Client: The target is a DUF6036 domain-containing protein from Lentisphaerota.

Target sequence: MEELLKKLNDAGVRYVVIGGQAMLQEGMPRFTLDWDLFIPPFDQANFDKLNAALANELDMSVEPLDVQTGDGFVQTFQTSGGILQFHLSPPGLPKFSTVEARAVVHEFHGVPVKYLCLDDLLSSKLAVERDKDSDDILFLTIKKQSQQNG

Starting minibinder: RVVRFVASKRTARIVMARGEDIRVTLSSSDVERNFERLERAVKAHREEFRRNRLFIRLKIARGKIFAFVEDPDGKKHVFPLGPGSTLLIEPLD

In silico complex, binder last:
């Protein structure tokens, strides 16, 4: 996966890592090979860069969808680095530019990657509120309180 | 229940618990003809998809075909399908 993320970074593709990999980065253990990437839904130039950078990995193009048609739908691809899932309208998050401005950079195997900040990650989990998300919500709530008190 | 793309560059693969293999290749350059073929195949297997709690809806947008799929866990997937693409729906076994 680090090779694919490096290709995206080198091509100047804008994305923020959300979901399970963001939870792992915050310290909540889980096994997942899925990578959830939030990308700007209305930036055609970014779609073009993304599709060009991953042309040898993706079997089909990542496509812009209007908000009504694509609401909550994820474009899922099998790659050499695992499953990539592209989100245009992830629940519980503000517009991409706001998420990107708040994002936190961490290294993944030496590759700098933007992840959801703690607040936005918690908001995304609260908006979904599935039974399996209860532990994640509790973990993030405690971590947020710990940071505010320290 | 994980939706996967197979080694073919143009195949959208959906795995369901049981049923018959469904393979539709978009062999025409005409998007409306490809859509008609897909819609006919999906309609013909609607009851089987319902039993697998698999919901498939087709739409044309921007000259391309999109397959919108909800899996049994309620996860929503969308597959853009162009000329030469194949939609493959097969049982787990």
């Amino acid at each position: 996966m680090e090779e694919l993320l490096k290709k995206l970074n080198d091509a100047g593709v804008r994305y923020v890592v959300i979901g399970g990999q963001a939870m792992l980065q915050e310290g909540m253990p889980r096994f997942t090979l899925d990578w959830d990437l939030f990308i700007p839904p209305f930036d055609q130039a970014n779609f073009d860069k993304l599709n060009a950078a991953l042309a040898n990995e993706l079997d089909m193009s990542v496509e812009p969808l209007d908000v009504q048609t694509g609401d909550g739908f994820v474009q899922t691809f099998q790659t050499s680095g695992g499953i990539l899932q592209f989100h245009l309208s992830p629940p519980g998050l503000p517009k991409f530019s706001t998420v990107e401005a708040r994002a936190v950079v961490h290294e993944f195997h030496g590759v700098p990657v933007k992840y959801l900040c703690l607040d936005d990650l918690l908001s995304s989990k609260l908006a979904v509120e599935r039974d399996k998300d209860s532990d994640d919500i509790l973990f993030l709530t405690i971590k947020k309180q710990s940071q505010q008190n320290g | 229940r994980v939706v996967r793309f197979v080694a073919s560059k143009r195949t959208a693969r959906i795995v369901m618990a049981r049923g018959e293999d469904i393979r539709v290749t978009l062999s025409s350059s005409d998007v409306e003809r490809n859509f008609e073929r897909l819609e006919r195949a999906v309609k013909a297997h609607r009851e089987e998809f319902r039993r697998n709690r698999l919901f498939i809806r087709l739409k044309i947008a921007r000259g391309k075909i999109f397959a919108f799929v909800e899996d049994p866990d309620g996860k929503k997937h969308v597959f853009p399908l162009g000329p030469g693409s194949t939609l493959l729906i097969e049982p787990l076994d």

Consultant: All structures and outcomes here are predictions of interface quality, with no experimental support.

Client: What does the binder mutation I65V do?

Consultant: It is predicted to be beneficial, and this design becomes the running best. Neither isoleucine nor the smaller valine at this strand 5 position touches the target steadily. Binder R62 gains a salt bridge to target E63, so the benefit may be indirect, through a shift in the nearby loop.

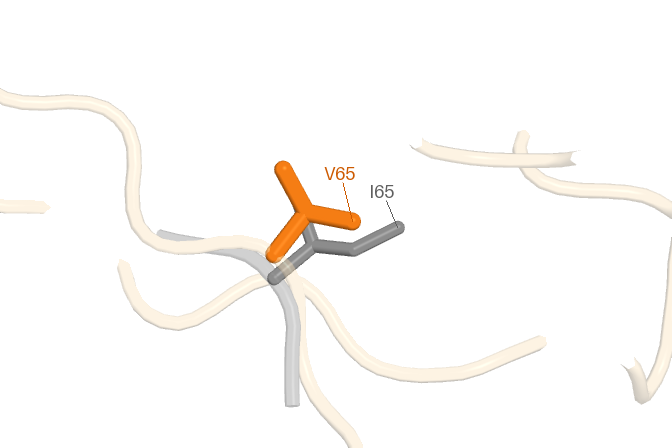
Binder mutation I65V, with the old side chain gray and the new one orange; target residues, blue in the close-ups, are too distant to appear here. In every panel, a dashed line is a polar contact in that particular model; the text goes by what most predictions agree on, which may be fewer bonds.

Client: And V78I, in binder strand 6?

Consultant: The design is far less likely to bind, by the model. Valine nestles against target L65, F73 and Q75 while its backbone pairs with target V74. With isoleucine, no reliable bound arrangement emerges. The extra methyl group may crowd a spot where the two backbones need to sit close.

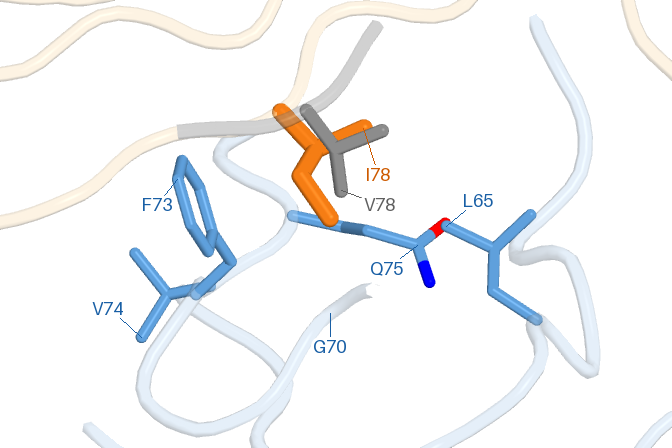
Binder mutation V78I, with target L65, G70, F73, V74 and Q75.

Client: What about V6Q with A7L, in binder strand 1?

Consultant: The calculation strongly disfavors the pair. Binder V6 touches target I83, while binder A7 meets target M60 and F77 and makes backbone hydrogen bonds with T76 and Q78. The mutant cannot be placed with confidence. A polar glutamine or a bulky leucine could upset this strand pairing, but their effects cannot be separated.

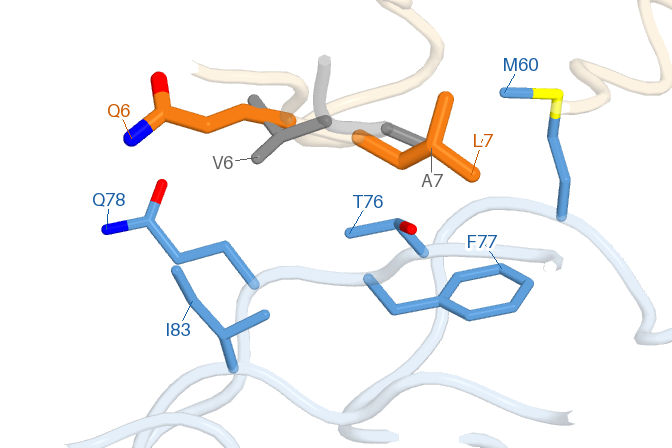
Binder mutations V6Q and A7L, with target M60, T76, F77, Q78 and I83.

Client: How do A7T and V78A fare together?

Consultant: They outperform the running best in silico and are carried forward with I65V. Binder T7 keeps alanine's contacts and adds a hydrogen bond to the backbone of target T76. Binder A78 gives up target Q75 but retains L65, F73 and the pairing with V74. Binder V6 also settles against target T76, F77 and Q78. Small side chains may let both strands seat better, though neither mutation can be credited alone.

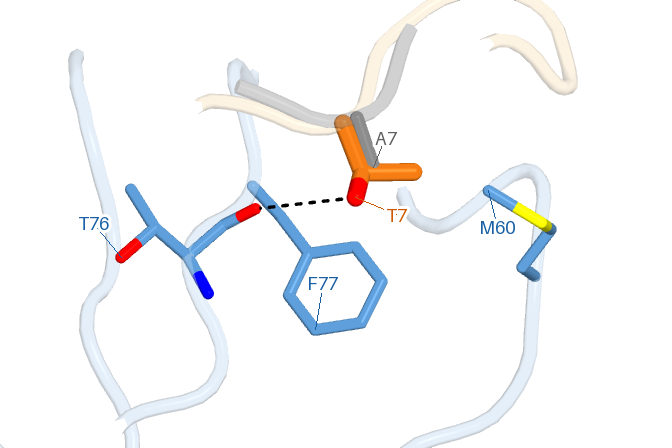
Binder mutation A7T, with target M60, T76 and F77.

Client: What happens with F68S plus S85F?

Consultant: They are predicted to be highly deleterious, leaving no dependable complex. In strand 5, binder F68 covers target L65, T69 and F73, a largely nonpolar patch that serine is poorly suited to bury. In strand 7, binder S85 only grazes target M60, and a ring may not fit there. Either mutation could be responsible.

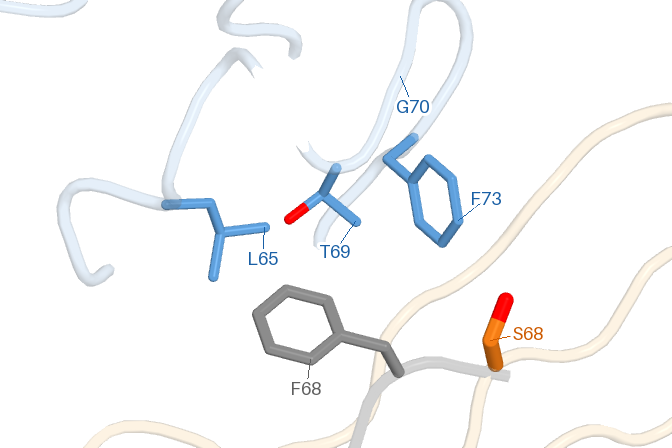
Binder mutation F68S, with target L65, T69, G70 and F73.

Client: And R62V, in a binder loop?

Consultant: By the model, binding becomes much less likely. The arginine forms a salt bridge with target E63, rests against P64 and hydrogen-bonds to that proline's backbone. Valine has neither the charge nor the reach, which may be why no convincing binding mode remains.

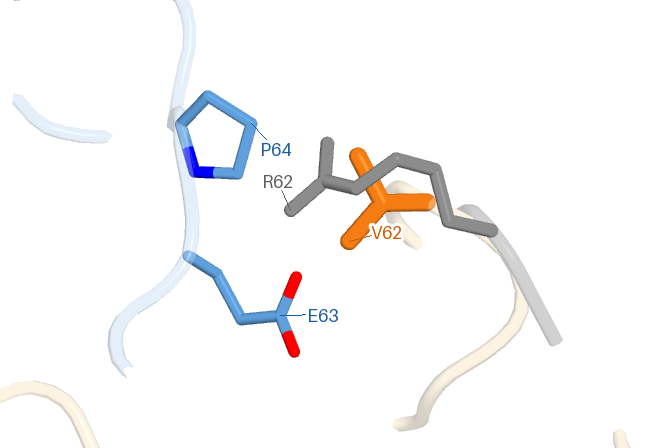
Binder mutation R62V, with target E63 and P64.

Client: What does R10I do, in the loop after binder strand 1?

Consultant: It underperforms badly in silico. Binder R10 lies against target D59, whereas the isoleucine design has no trustworthy placement. A branched hydrophobic side chain is plausibly a poor neighbor for that acidic residue.

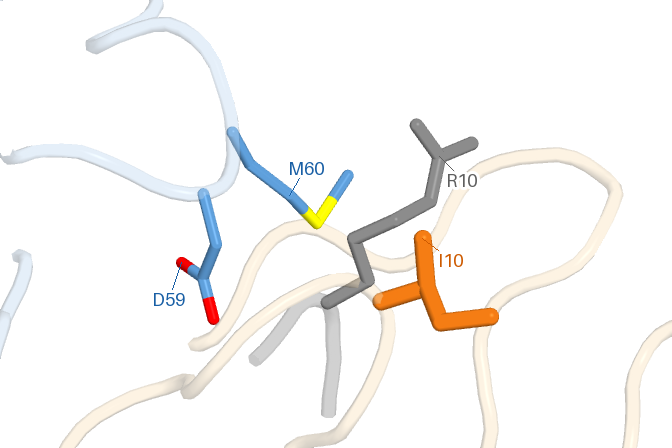
Binder mutation R10I, with target D59 and M60.

Client: And K9G, next door?

Consultant: This one is favored by the calculation and joins the running best. The lysine's backbone hydrogen bond to target D59 gives way to glancing contact with D59 and M60. Binder T7 loses its side-chain bond to target T76, and binder R10 and L81 ease away from target D59 and M60, respectively. These losses do not explain the gain; glycine may allow a more relaxed loop.

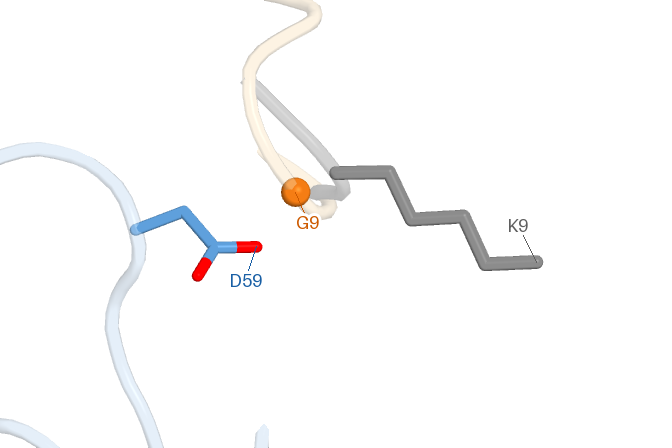
Binder mutation K9G, with target D59.

Client: How about D71E, in binder strand 5?

Consultant: It is predicted to be strongly deleterious. Neither acid has a lasting contact with the target. Binder H77 loses its hydrogen bond to target T76, while binder T7 and R62 gain bonds to target T76 and Q44, respectively. The longer side chain may disturb the turn leading into strand 6, but the contacts offer no direct explanation.

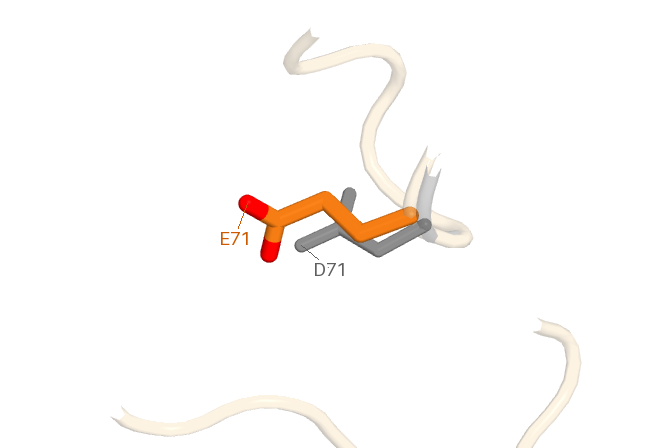
Binder mutation D71E, with no target residue near enough to draw.

Client: What comes of T7A with E70R?

Consultant: The design is much less likely to bind, by the model. Binder A7 keeps the backbone pairing and target F77 but loses M60. In strand 5, binder E70 leans on target F73, a contact that arginine does not maintain. Binder H77 also loses its bond to target T76, and binder A78 its contact with target L65. This design alone cannot apportion the blame.

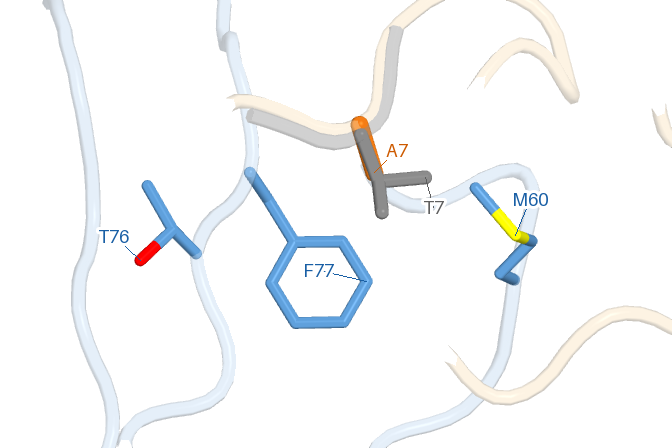
Binder mutation T7A, with target M60, T76 and F77.

Client: And F5S, in binder strand 1?

Consultant: That is predicted to be neutral, so the running best keeps F5. Either side chain merely brushes target T76. Binder R4 gains a salt bridge to target D34 and contact with I83, while binder E70 and A78 lose target F73. These shifts may offset each other.

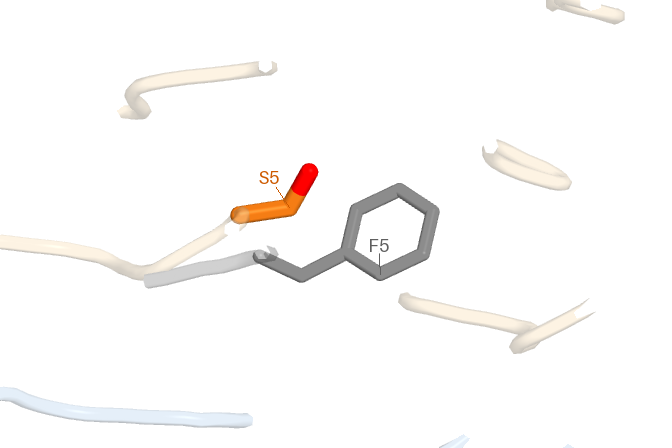
Binder mutation F5S, with no target residue near enough to draw.

Client: What about R10Q?

Consultant: The calculation disfavors it heavily. Glutamine skims target D59 and M60, as arginine now does. Binder T7 regains its bond to target T76 and binder L81 its contact with target M60, but binder H77 loses its bond to target T76. Since polar glutamine and nonpolar isoleucine both fare poorly, positive charge near target D59 may matter even without a steady salt bridge.

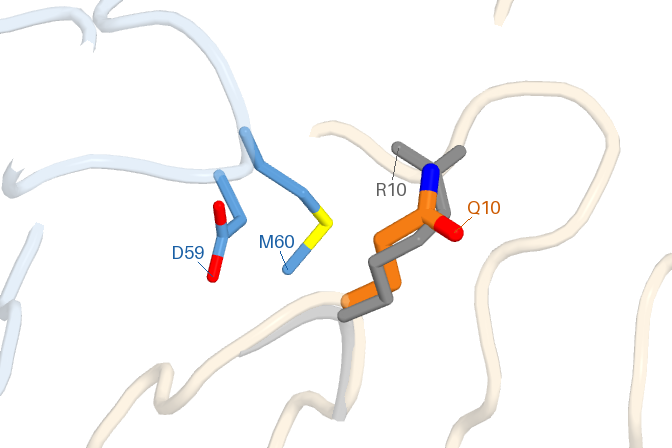
Binder mutation R10Q, with target D59 and M60.

Client: How does E70R do alongside K75R?

Consultant: The pair underperforms by a wide margin in silico. In strand 6, binder residue 75 stays at the fringe of target R130 whether it is lysine or arginine. The clearer change is at binder position 70, which again loses target F73, though K75R could contribute.

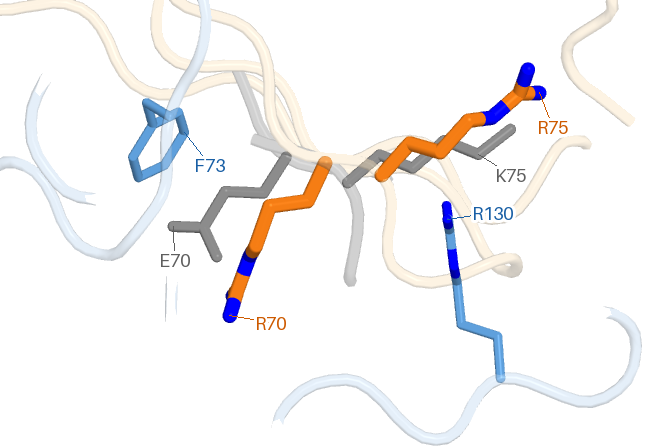
Binder mutations E70R and K75R, with target F73 and R130.

Client: And E70R alone?

Consultant: It is predicted to be highly deleterious by itself. Contact with target F73 disappears, and new hydrogen bonds from binder T7 and K75 to target T76 and Q85, respectively, do not compensate. E70R could therefore account for both paired results, without clearing T7A or K75R. The charge reversal may matter as well, since F5S loses the same contact at no evident cost.

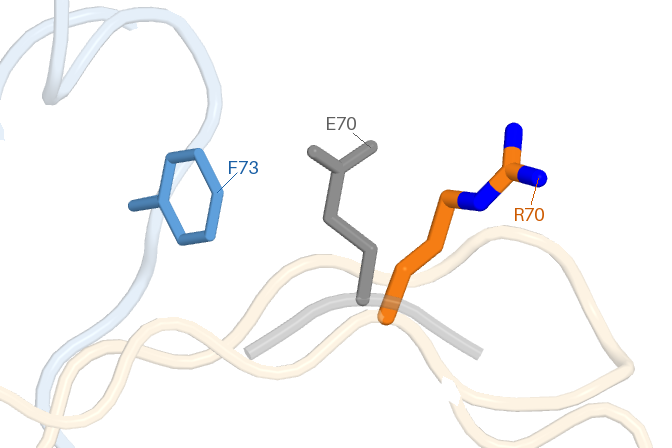
Binder mutation E70R, with target F73.

Client: What does E48F do, in binder helix 1?

Consultant: The model makes it far less likely to bind. Binder E48 has no persistent target contact, yet phenylalanine leaves the complex unresolved. The contacts do not explain this; replacing a charge with a large hydrophobic ring might unsettle the binder's own fold.

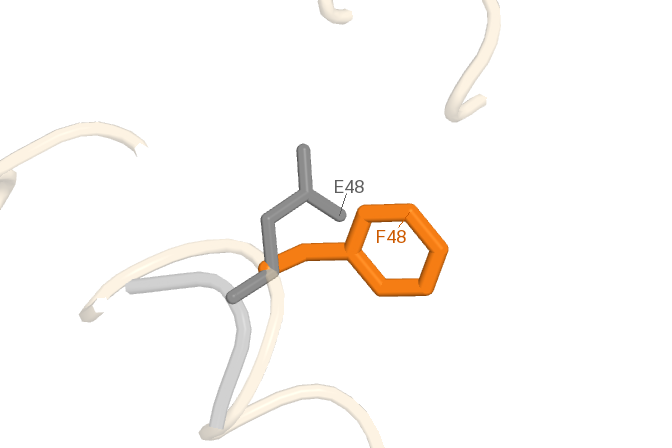
Binder mutation E48F, with no target residue near enough to draw.

Client: And P80A, in binder strand 6?

Consultant: It is sharply disfavored by the calculation. Proline sits against target E63, and with alanine the binder finds no well-defined position. The ring may supply both a contact surface and a backbone restraint that shapes the strand.

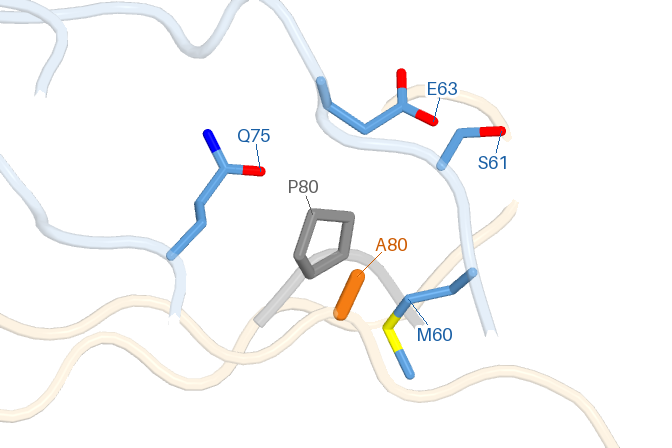
Binder mutation P80A, with target M60, S61, E63 and Q75.

Client: What about D73V, in the loop between binder strands 5 and 6?

Consultant: It performs about the same in silico and is not carried forward. Neither residue engages the target steadily, although binder R10 regains contact with target D59. Lying outside the interface may let this position tolerate the loss of charge.

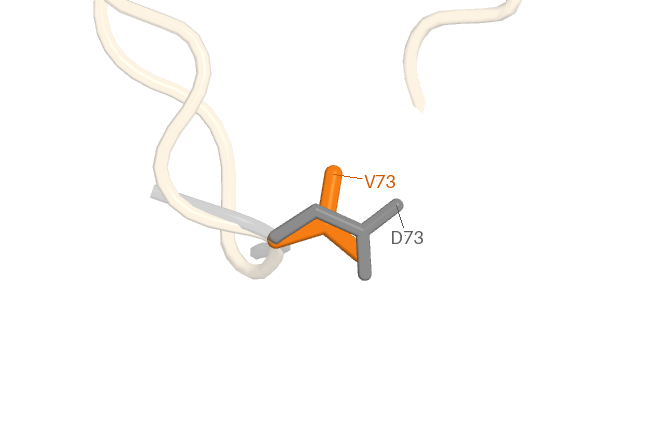
Binder mutation D73V, with no target residue near enough to draw.

Client: How does R62Y fare?

Consultant: It underperforms severely in silico. Tyrosine touches target E63, P64 and L65 and hydrogen-bonds to the P64 backbone, but forfeits the salt bridge. Binder K64, A78 and P80 gain contacts, while strand 1 loosens: binder V6 loses target F77, and binder T7 loses target M60 and its backbone pairing with T76. Together with R62V, this suggests that arginine's charge helps position the binder.

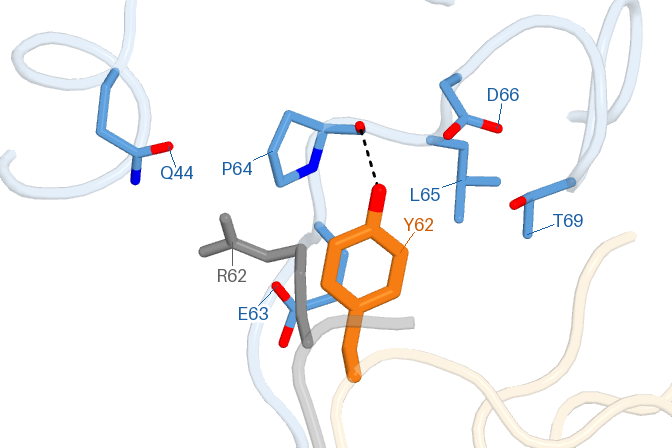
Binder mutation R62Y, with target Q44, E63, P64, L65, D66 and T69.

Client: Which design is best overall?

Consultant: The one carrying A7T, K9G, I65V and V78A. By the model, it is far more likely to bind than the start, and its interface is predicted with confidence.

Final sequence: RVVRFVTSGRTARIVMARGEDIRVTLSSSDVERNFERLERAVKAHREEFRRNRLFIRLKIARGKVFAFVEDPDGKKHAFPLGPGSTLLIEPLD

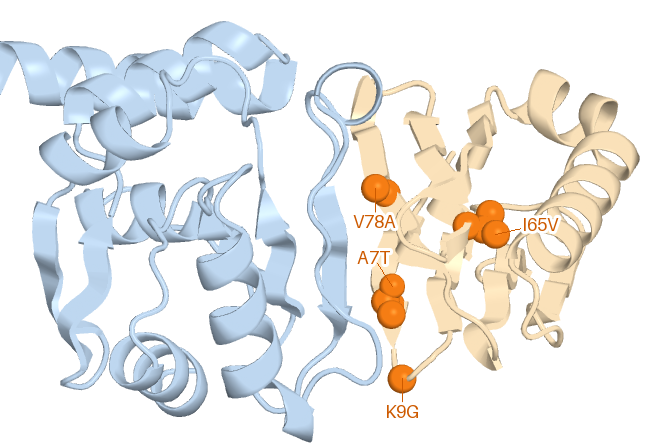
The whole final complex, with the target pale blue, the binder pale orange and side chains that differ from the start as orange spheres.

Client: What does this target want from a binder?

Consultant: The predictions favor backbone pairing with the target strand from V74 to Q78. Binder T7 pairs with target T76 and Q78, and binder K76 and A78 with target V74. Small side chains are preferred at binder positions 7 and 78, with threonine and alanine favored as a pair. Beside them, binder V6 adds nonpolar contact, and binder H77 makes a hydrogen bond to target T76 that several disfavored designs lose.

Around that pairing, the favored design covers target L65 and F73 with the binder's aromatic F66 and F68, helped by its E70 and A78. It answers target acids with long, positive side chains: binder R62 and K64 for target E63, binder K59 for target D66, and binder R10 near target D59. The calculation also prefers G9, V65 and P80 in the binder, perhaps for their effects on its shape.

The predictions argue against uncharged replacements for binder R10 or R62, arginine at binder position 70 and isoleucine at 78. V6Q with A7L and F68S with S85F are disfavored as pairs. Binder positions away from the target need care too: D73V is predicted to be neutral, but D71E and E48F strongly deleterious.